Nanobody mutants against a RelE/StbE family toxin

The target was a bacterial mRNA interferase of the RelE/StbE family, the toxin of a type II toxin-antitoxin system. Its site comprised a strand near the N-terminus, neighbouring helical surfaces and adjoining loops.

Target sequence: MLKLSYTSQFKRDYKRYEHNKTVVDALQEALNKLITEIPLPAKYKDHQLKGNLNNCRECHLTPDVLLLYRIQDEVLILVRIGTHSNLFN

Starting nanobody (VHH) sequence: QVQLVETGGGLVQAGGSLRLSCATSGFTLSKSDLGWYRQAPGKERELVASIVLRAVIVYADSVKGRFTISRDNAKNTISLEMNSLKPDDTAVYYCNIQDIDNGEIENWGQGTQVTVSS

Here is the predicted structure of the unmutated complex.
């Protein structure tokens, strides 16, 4: 099982969503899969990012809310959470 | 002073149940990542169940559906309900707390032995 870690930016991002049941429920399902190294269901559209973020993966917790994460050295690192525009603009 | 004390371990036959309890002091449980870990002889300590990010619950695949983690903020306790126990669940069980905002220091109890006979 992977060890869980958070970036400072993820902690700030998450405050916006910590009371959003739909996002929290999706995050719970995603983390249970990711920490146990089980592939995410297709609905999450999990994929590797390109360019300067090519060490990160992205999945869709809801149609609008994305989770950016990285797996390094048996650590699952939560990098960012937010809408596409908040994360990339 | 911070303290973690695990209780509730023991000897049980396969298929049986146990409830582990972790009494805590010196923590704000609602602001902490919480976990139950276990260590069998000659193996590394492994995560069993956790409550992270205030409300996200995670289970090891081997215990999912059989174990339930919970917390009681008023009583400062963390619990692990263990059902359908198997010999492979035999280990020392530890509770662990880490403050999300300020936590660099992991806090561990002394552990409670769970032995599941076939």
């Amino acid at each position: 099982m992977l060890k869980l870690s958070y970036t400072s930016q993820f902690k700030r991002d998450y405050k916006r969503y910590e009371h959003n049941k739909t996002v929290v429920d999706a995050l719970q399902e995603a983390l249970n899969k990711l920490i146990t190294e089980i592939p995410l269901p297709a609905k999450y559209k999990d994929h590797q990012l390109k360019g300067n973020l090519n060490n990160c993966r992205e999945c869709h917790l809801t149609p609008d809310v994305l989770l950016l994460y990285r797996i390094q050295d048996e650590v699952l690192i939560l990098v960012r959470i937010g809408t596409h525009s908040n994360l990339f603009n | 002073q911070v303290q973690l004390v695990e209780t509730g371990g023991g000897l049980v036959q396969a298929g049986g149940s146990l409830r582990l309890s972790c009494a805590t002091s010196g923590f704000t449980l609602s602001k902490s990542d919480l976990g139950w870990y276990r260590q069998a002889p000659g193996k590394e300590r492994e995560l069993v169940a956790s409550i992270v990010l205030r409300a996200v619950i995670v289970y090891a695949d081997s215990v999912k559906g059989r174990f339930t983690i919970s917390r009681d903020n008023a009583k400062n306790t963390i619990s692990l309900e263990m059902n359908s126990l198997k010999p492979d669940d035999t280990a020392v069980y530890y509770c662990n707390i880490q403050d999300i905002d300020n936590g660099e220091i992991e806090n561990w109890g002394q552990g409670t032995q769970v032995t599941v006979s076939s």

All structures and effects described here came from computational prediction, and none was confirmed by experiment. Residues were numbered sequentially along each chain. Each mutant was made by editing the running best nanobody, initially the starting design, and was compared with it.

The first mutant combined leucine 53 to histidine, arginine 54 to lysine, valine 58 to isoleucine and tyrosine 59 to leucine, all in CDR2. Predicted binding was much weaker, and the edits were dropped. Leu53 had rested against the target's aromatic Tyr6, Phe10 and Tyr14, while Arg54 had formed a salt bridge with its Glu18. The mutant could not be placed reliably on the target. A polar histidine may have suited the aromatic patch poorly, but no edit was isolated.

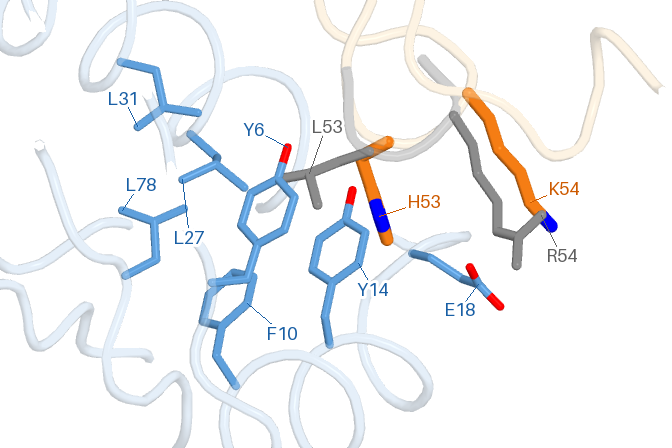
Leucine 53 to histidine and arginine 54 to lysine, laid onto the earlier pose near target Tyr6, Phe10, Tyr14 and Glu18, with old side chains gray, new ones orange and target residues blue. The close-ups each come from a single predicted structure, whose polar contacts are dashed; the description keeps to bonds found in a majority of the models.

Valine 52 to lysine, valine 56 to leucine, isoleucine 57 to threonine and tyrosine 59 to isoleucine together left predicted binding about the same, and were not kept. Lys52 still touched the target's Leu4, plausibly through its hydrocarbon stem. Leu56 stayed against target Leu27 but exchanged Gln28 for Val24. Thr57 kept a backbone hydrogen bond to target Gln28 and lost that to Asn32, while the binder's Asp101 gained a salt bridge with target Lys11. These small changes may have cancelled out.

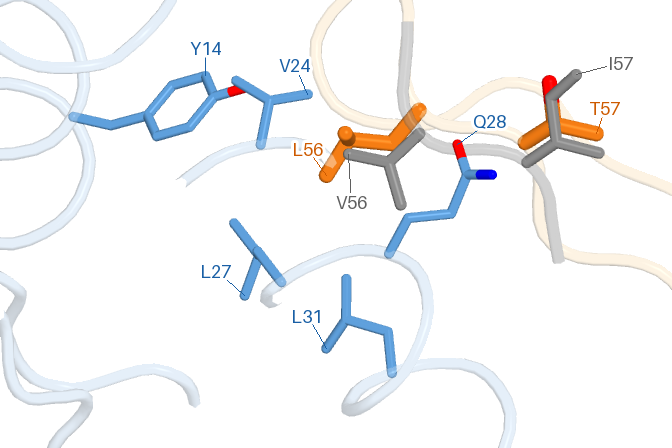
Valine 56 to leucine and isoleucine 57 to threonine, with target Val24, Leu27 and Gln28.

The next mutant carried valine 56 to isoleucine, isoleucine 57 to leucine, tyrosine 59 to arginine and isoleucine 100 to methionine. It gave a predicted gain and became the running best. Ile56, slightly larger than valine, retained the target's Leu27 and Gln28 and also reached Leu31. The other edited positions kept their backbone hydrogen bonds, 57 to target Gln28 and Asn32, 59 to Asn32 and 100 to Lys11. Fuller hydrophobic packing was a possible explanation, although the gain belonged to the set as a whole.

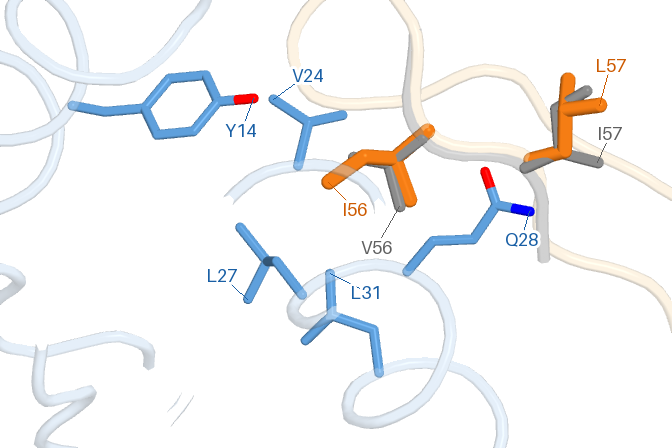
Valine 56 to isoleucine and isoleucine 57 to leucine, with target Leu27, Gln28 and Leu31.

Aspartate 33 to glycine, in CDR1, caused a large predicted loss and was discarded. Asp33 had both hydrogen bonded to the target's Tyr6 and lain against it, whereas glycine made no lasting contact. A backbone hydrogen bond between the binder's Leu53 and target Tyr14 also disappeared. The aspartate therefore appeared to be an anchor, though the flexibility of glycine may have added to the loss.

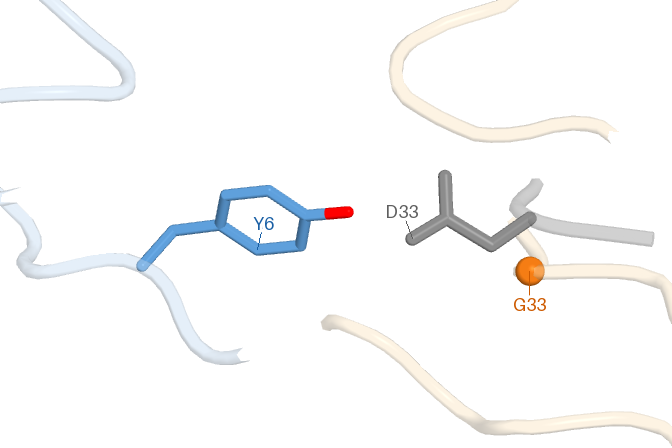
Aspartate 33 to glycine, with target Tyr6.

With arginine 54 to glutamate, isoleucine 56 to tyrosine, leucine 57 to isoleucine and valine 58 to serine, predicted binding was far weaker, and the running best stood. No dependable complex emerged. Glutamate would have set a negative charge beside the target's Glu18, tyrosine added bulk near its Leu27 and Leu31, and serine removed a nonpolar partner for its Ile35. Any of these could have contributed.

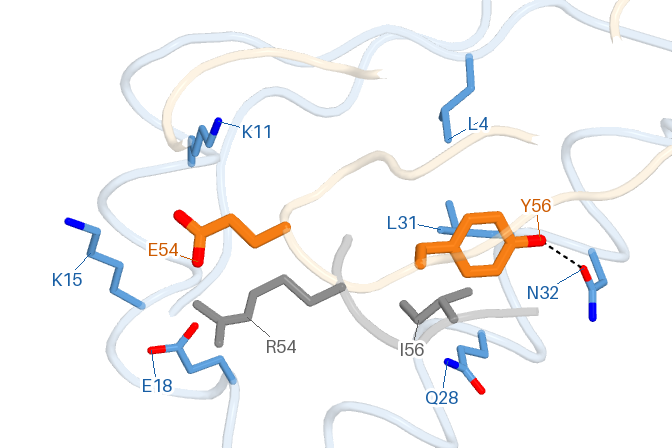
Isoleucine 56 to tyrosine and arginine 54 to glutamate, with target Glu18, Gln28 and Leu31.

Aspartate 33 to methionine, paired with valine 52 to leucine, produced a large predicted loss and was not retained. Met33 lost the hydrogen bond to the target's Tyr6 and lay against Leu4 instead, while Leu52 touched both. The nanobody shifted, picking up nonpolar contacts elsewhere but losing backbone hydrogen bonds to target Tyr14 and Lys11. Added hydrophobic contact apparently did not replace the polar interactions of the earlier arrangement.

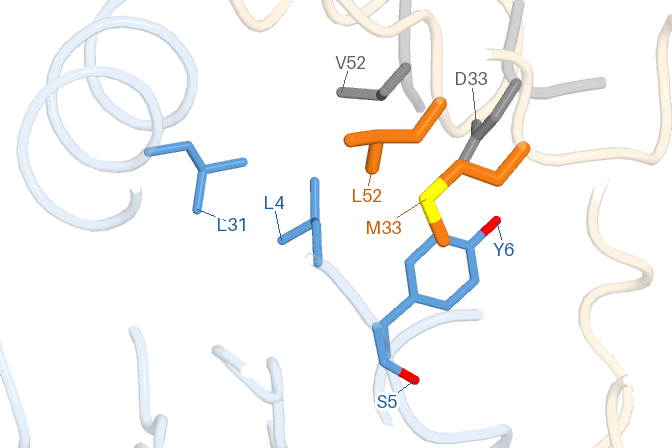
Valine 52 to leucine and aspartate 33 to methionine, with target Leu4 and Tyr6.

Leucine 57 to phenylalanine and arginine 59 to tyrosine made no appreciable difference to predicted binding, so neither was carried forward. Both positions kept their hydrogen bonds, 57 to the target's Gln28 and Asn32 and 59 to Asn32. Because these bonds came from the binder's backbone, the side chains probably had room to vary.

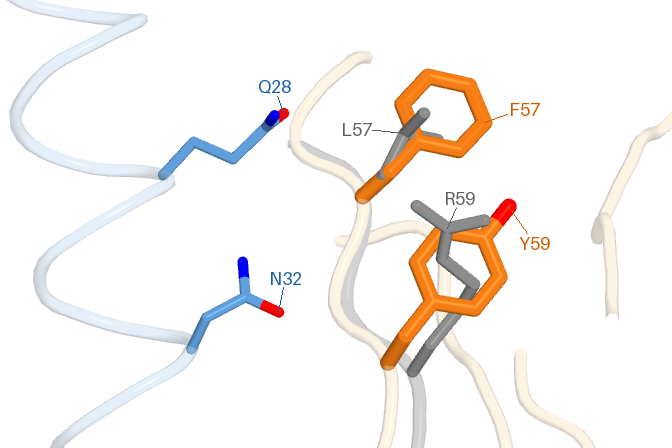
Leucine 57 to phenylalanine and arginine 59 to tyrosine, with target Gln28 and Asn32.

Arginine 59 to tyrosine alone also left predicted binding essentially unchanged, and arginine stayed. The backbone bond to the target's Asn32 persisted. Nearby, the binder's Val58 gained contact with Asn32, while its Leu53 lost the backbone bond to target Tyr14. This reversion suggested that Arg59 had contributed little to the earlier gain.

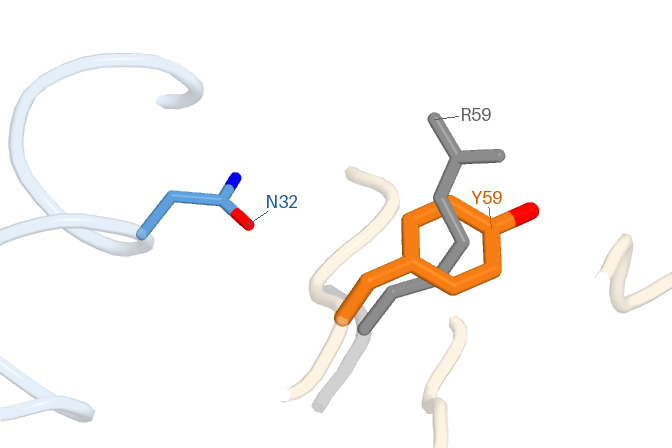
Arginine 59 to tyrosine, with target Asn32.

Isoleucine 56 to valine with aspartate 101 to glutamate was neutral for predicted binding and was set aside. Val56 held the target's Leu27 and Gln28 but no longer reached Leu31. Asp101 had only grazed target Lys11, and glutamate found no stable partner. The Leu31 contact thus seemed dispensable here, which cautioned against crediting the earlier gain to Ile56 alone.

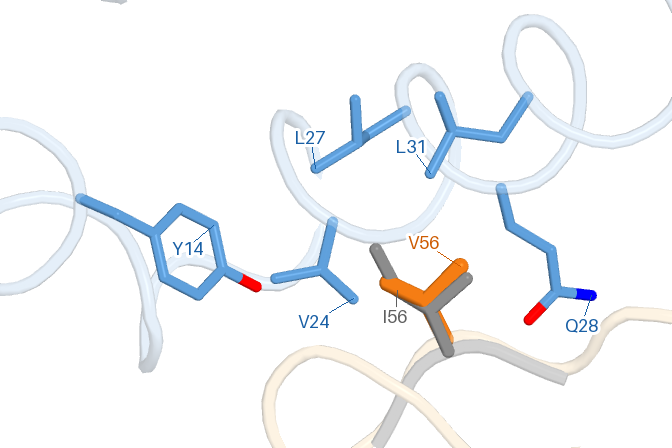
Isoleucine 56 to valine, with target Leu27, Gln28 and Leu31.

Isoleucine 56 to tyrosine, as a single edit, made predicted binding much weaker and was rejected. Isoleucine had fitted against the target's Leu27, Gln28 and Leu31, but with tyrosine the binding arrangement became uncertain. Since valine had been tolerated, the likeliest reading was that this helical surface accepted a compact aliphatic group and could not accommodate a large, hydroxyl-bearing ring.

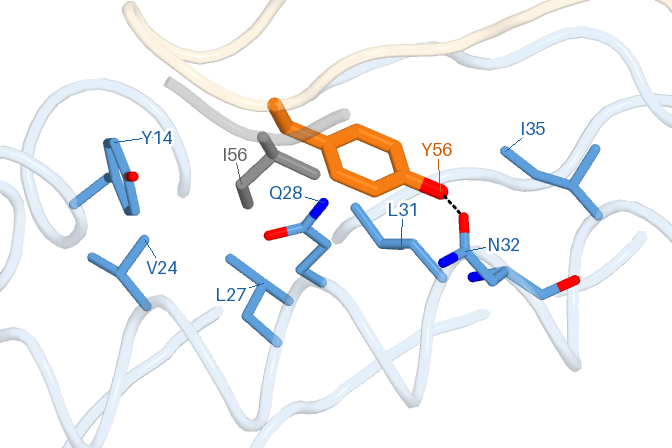
Isoleucine 56 to tyrosine, with target Leu27, Gln28 and Leu31.

Glutamine 98 to arginine, in CDR3, made predicted binding stronger, and this mutant became the running best. Glutamine had made no sustained contact, whereas arginine hydrogen bonded to the backbone of the target's Leu4. The binder's Met100 also came against target Tyr6. The length of arginine and its hydrogen bond donors probably let it reach a backbone carbonyl on the target's strand.

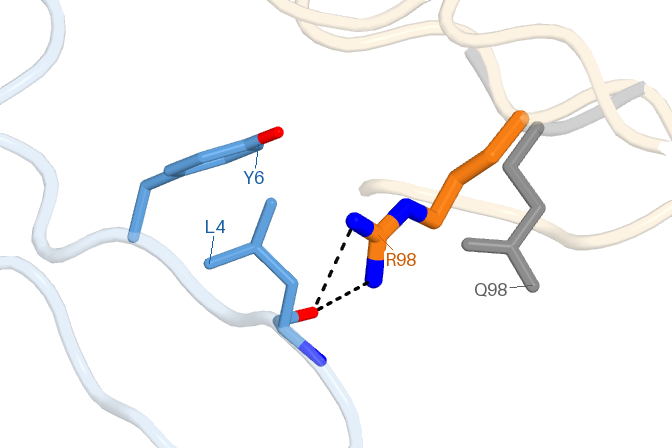
Glutamine 98 to arginine, with target Leu4 and Tyr6.

A large predicted loss followed isoleucine 56 to tryptophan, leucine 57 to asparagine, valine 58 to serine and arginine 59 to serine, and none was kept. This stretch had met the target helix from Leu27 to Ile35, and the mutant had no trustworthy placement. The result was consistent with a size limit at binder position 56, although losing the nonpolar contact with target Ile35 could also have mattered.

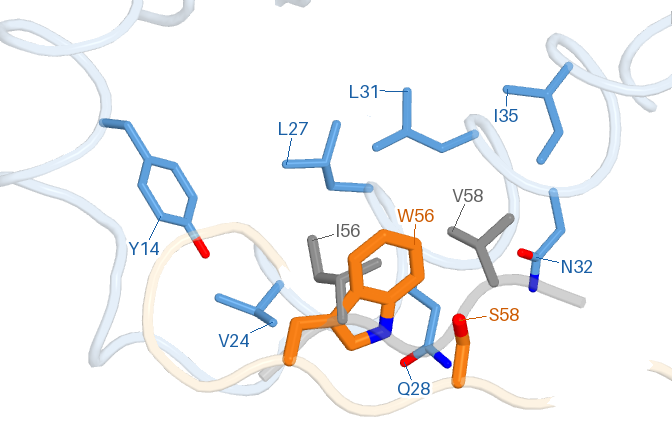
Isoleucine 56 to tryptophan and valine 58 to serine, with target Leu27, Gln28, Leu31 and Ile35.

Valine 58 to isoleucine together with glycine 103 to glutamine gave a predicted gain, and both entered the running best. Ile58 kept the target's Ile35 and added Asn32. Glycine had offered no steady contact, but Gln103 hydrogen bonded to the backbone of target Leu4 and Tyr6, bonded to Ser5, and nestled against Ser5 and Tyr6. The binder's Arg98 gained contact with target Lys3, while its Met100 left Tyr6. An amide can both donate and accept hydrogen bonds, which plausibly suited the exposed strand, but the two edits were not separated.

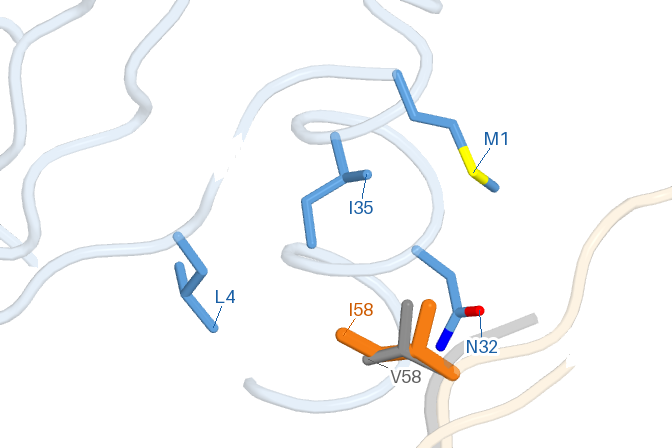
Valine 58 to isoleucine, with target Asn32 and Ile35.

Valine 52 to tyrosine, arginine 54 to tyrosine, isoleucine 56 to methionine and methionine 100 to glutamate left predicted binding far weaker and were dropped. Tyr52 still touched the target's Leu4, Glu100 kept the backbone bond to its Lys11, and Met56 exchanged its Val24 for Tyr14 and Leu31. However, Tyr54 could not replace the salt bridge with target Glu18, and Leu57 lost its backbone bond to target Asn32. These polar losses offered a possible explanation.

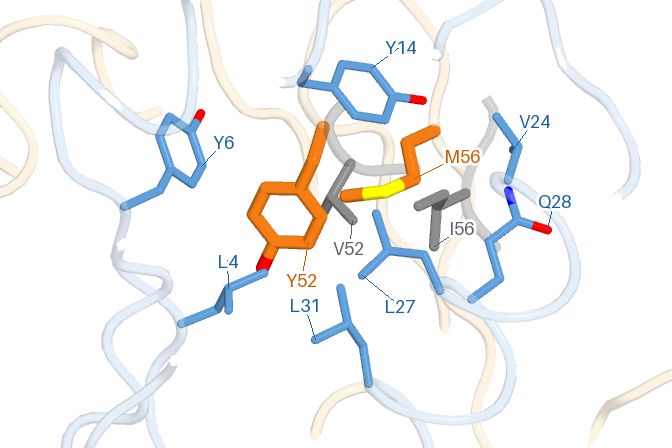
Isoleucine 56 to methionine and valine 52 to tyrosine, with target Leu4, Tyr14, Leu27 and Leu31.

For leucine 53 to serine with isoleucine 56 to threonine, the predicted loss was large, and the running best was retained. Leu53 had covered the target's aromatic patch, and Ile56 its Val24, Leu27 and Gln28. The mutant yielded no reliable complex, probably because small hydroxyl-bearing side chains were poor partners for these largely nonpolar surfaces.

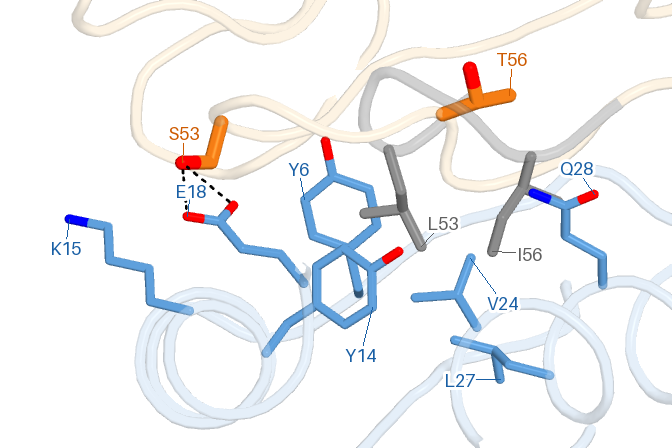
Isoleucine 56 to threonine and leucine 53 to serine, with target Tyr6, Tyr14, Val24 and Leu27.

Leucine 53 to tyrosine, isoleucine 56 to phenylalanine, arginine 98 to tyrosine and glutamate 106 to leucine made predicted binding much weaker and were discarded. The mutant's position on the target was unresolved. Rings may have crowded the spaces that Leu53 and Ile56 had filled, and the edits also removed the arginine that bonded to the backbone of target Leu4. Glu106 had only brushed target Lys3.

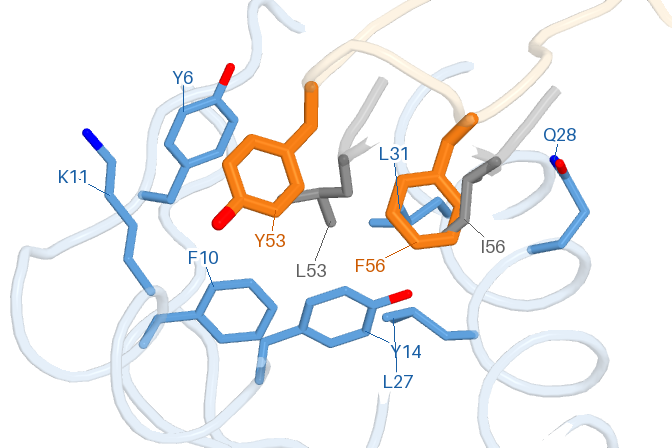
Isoleucine 56 to phenylalanine and leucine 53 to tyrosine, with target Tyr6, Phe10, Tyr14 and Leu27.

Aspartate 33 to alanine made predicted binding weaker, and aspartate was kept. Alanine lost the hydrogen bond and packing with the target's Tyr6, and the binder's Gln103 lost its bond to the backbone of target Leu4. New hydrogen bonds from Arg54 to target Glu18 and His19 did not compensate. Because alanine lacks the flexibility of glycine, this result pointed to the aspartate side chain itself.

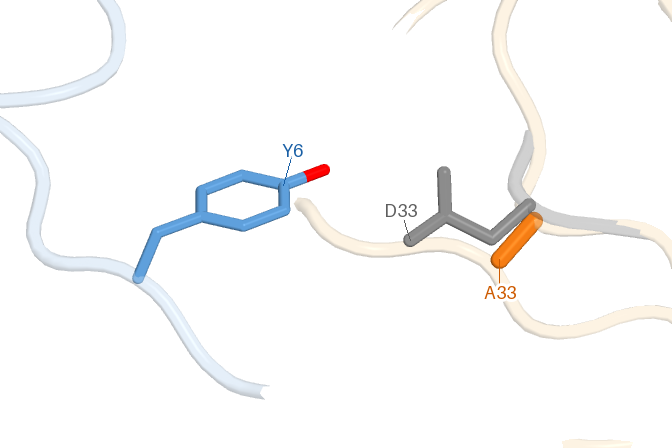
Aspartate 33 to alanine, with target Tyr6.

Leucine 53 to proline and arginine 54 to tyrosine brought a large predicted loss and were not adopted. No credible placement was obtained. The pair removed both the leucine that met the target's aromatic patch and the charge that paired with its Glu18, and proline may also have distorted CDR2.

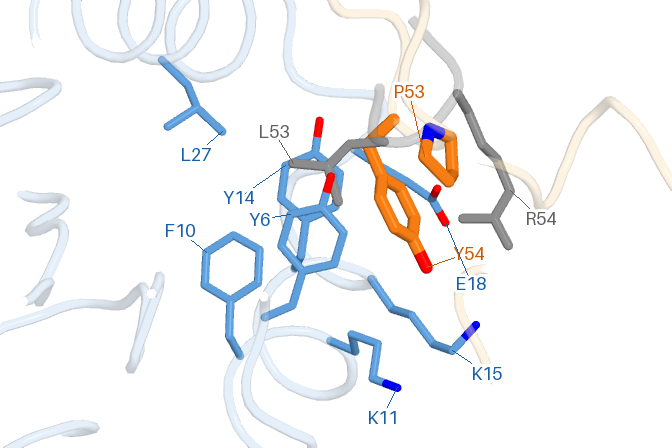
Arginine 54 to tyrosine and leucine 53 to proline, laid onto the earlier pose near target Tyr6, Phe10, Tyr14 and Glu18.

The best design overall carried Ile56, Leu57, Ile58, Arg59, Arg98, Met100 and Gln103 in place of the starting residues. Its predicted binding was much stronger than that of the starting nanobody, and its interface was modelled with confidence.

Final sequence: QVQLVETGGGLVQAGGSLRLSCATSGFTLSKSDLGWYRQAPGKERELVASIVLRAILIRADSVKGRFTISRDNAKNTISLEMNSLKPDDTAVYYCNIRDMDNQEIENWGQGTQVTVSS

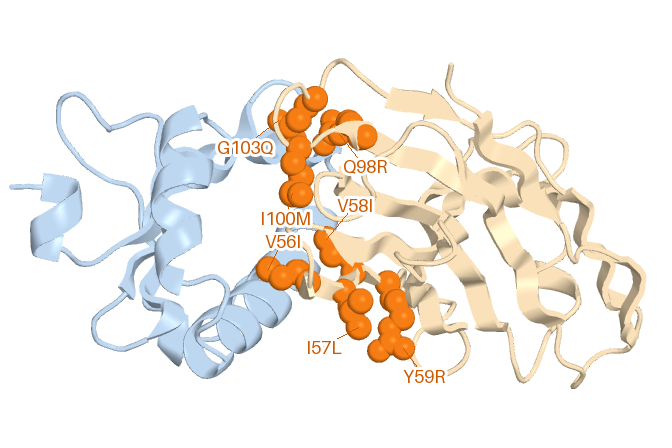
The whole final complex, with the target pale blue, the binder pale orange and side chains that differ from the start as orange spheres.

Against this target, the predictions favored aliphatic packing surrounded by well-placed polar groups. The binder did best with aspartate at 33 for target Tyr6, leucine at 53 for the patch of Tyr6, Phe10 and Tyr14, and arginine at 54 for Glu18, although 53 and 54 were never edited alone. Position 56 favored a compact aliphatic side chain against the helix around target Leu27, and valine or isoleucine at 58 suited target Ile35. Along the target's strand, from Lys3 to Tyr6, the predictions favored side chains able to reach and hydrogen bond to the backbone, namely arginine at 98 and, with less certain credit, glutamine at 103. Binder positions 57, 59 and 100 bonded through their own backbone, and 57 and 59 in particular tolerated varied side chains. The predictions argued against replacing Asp33, placing aromatic rings at 56, exchanging Leu53 for polar residues or proline, and giving up the arginine at 54.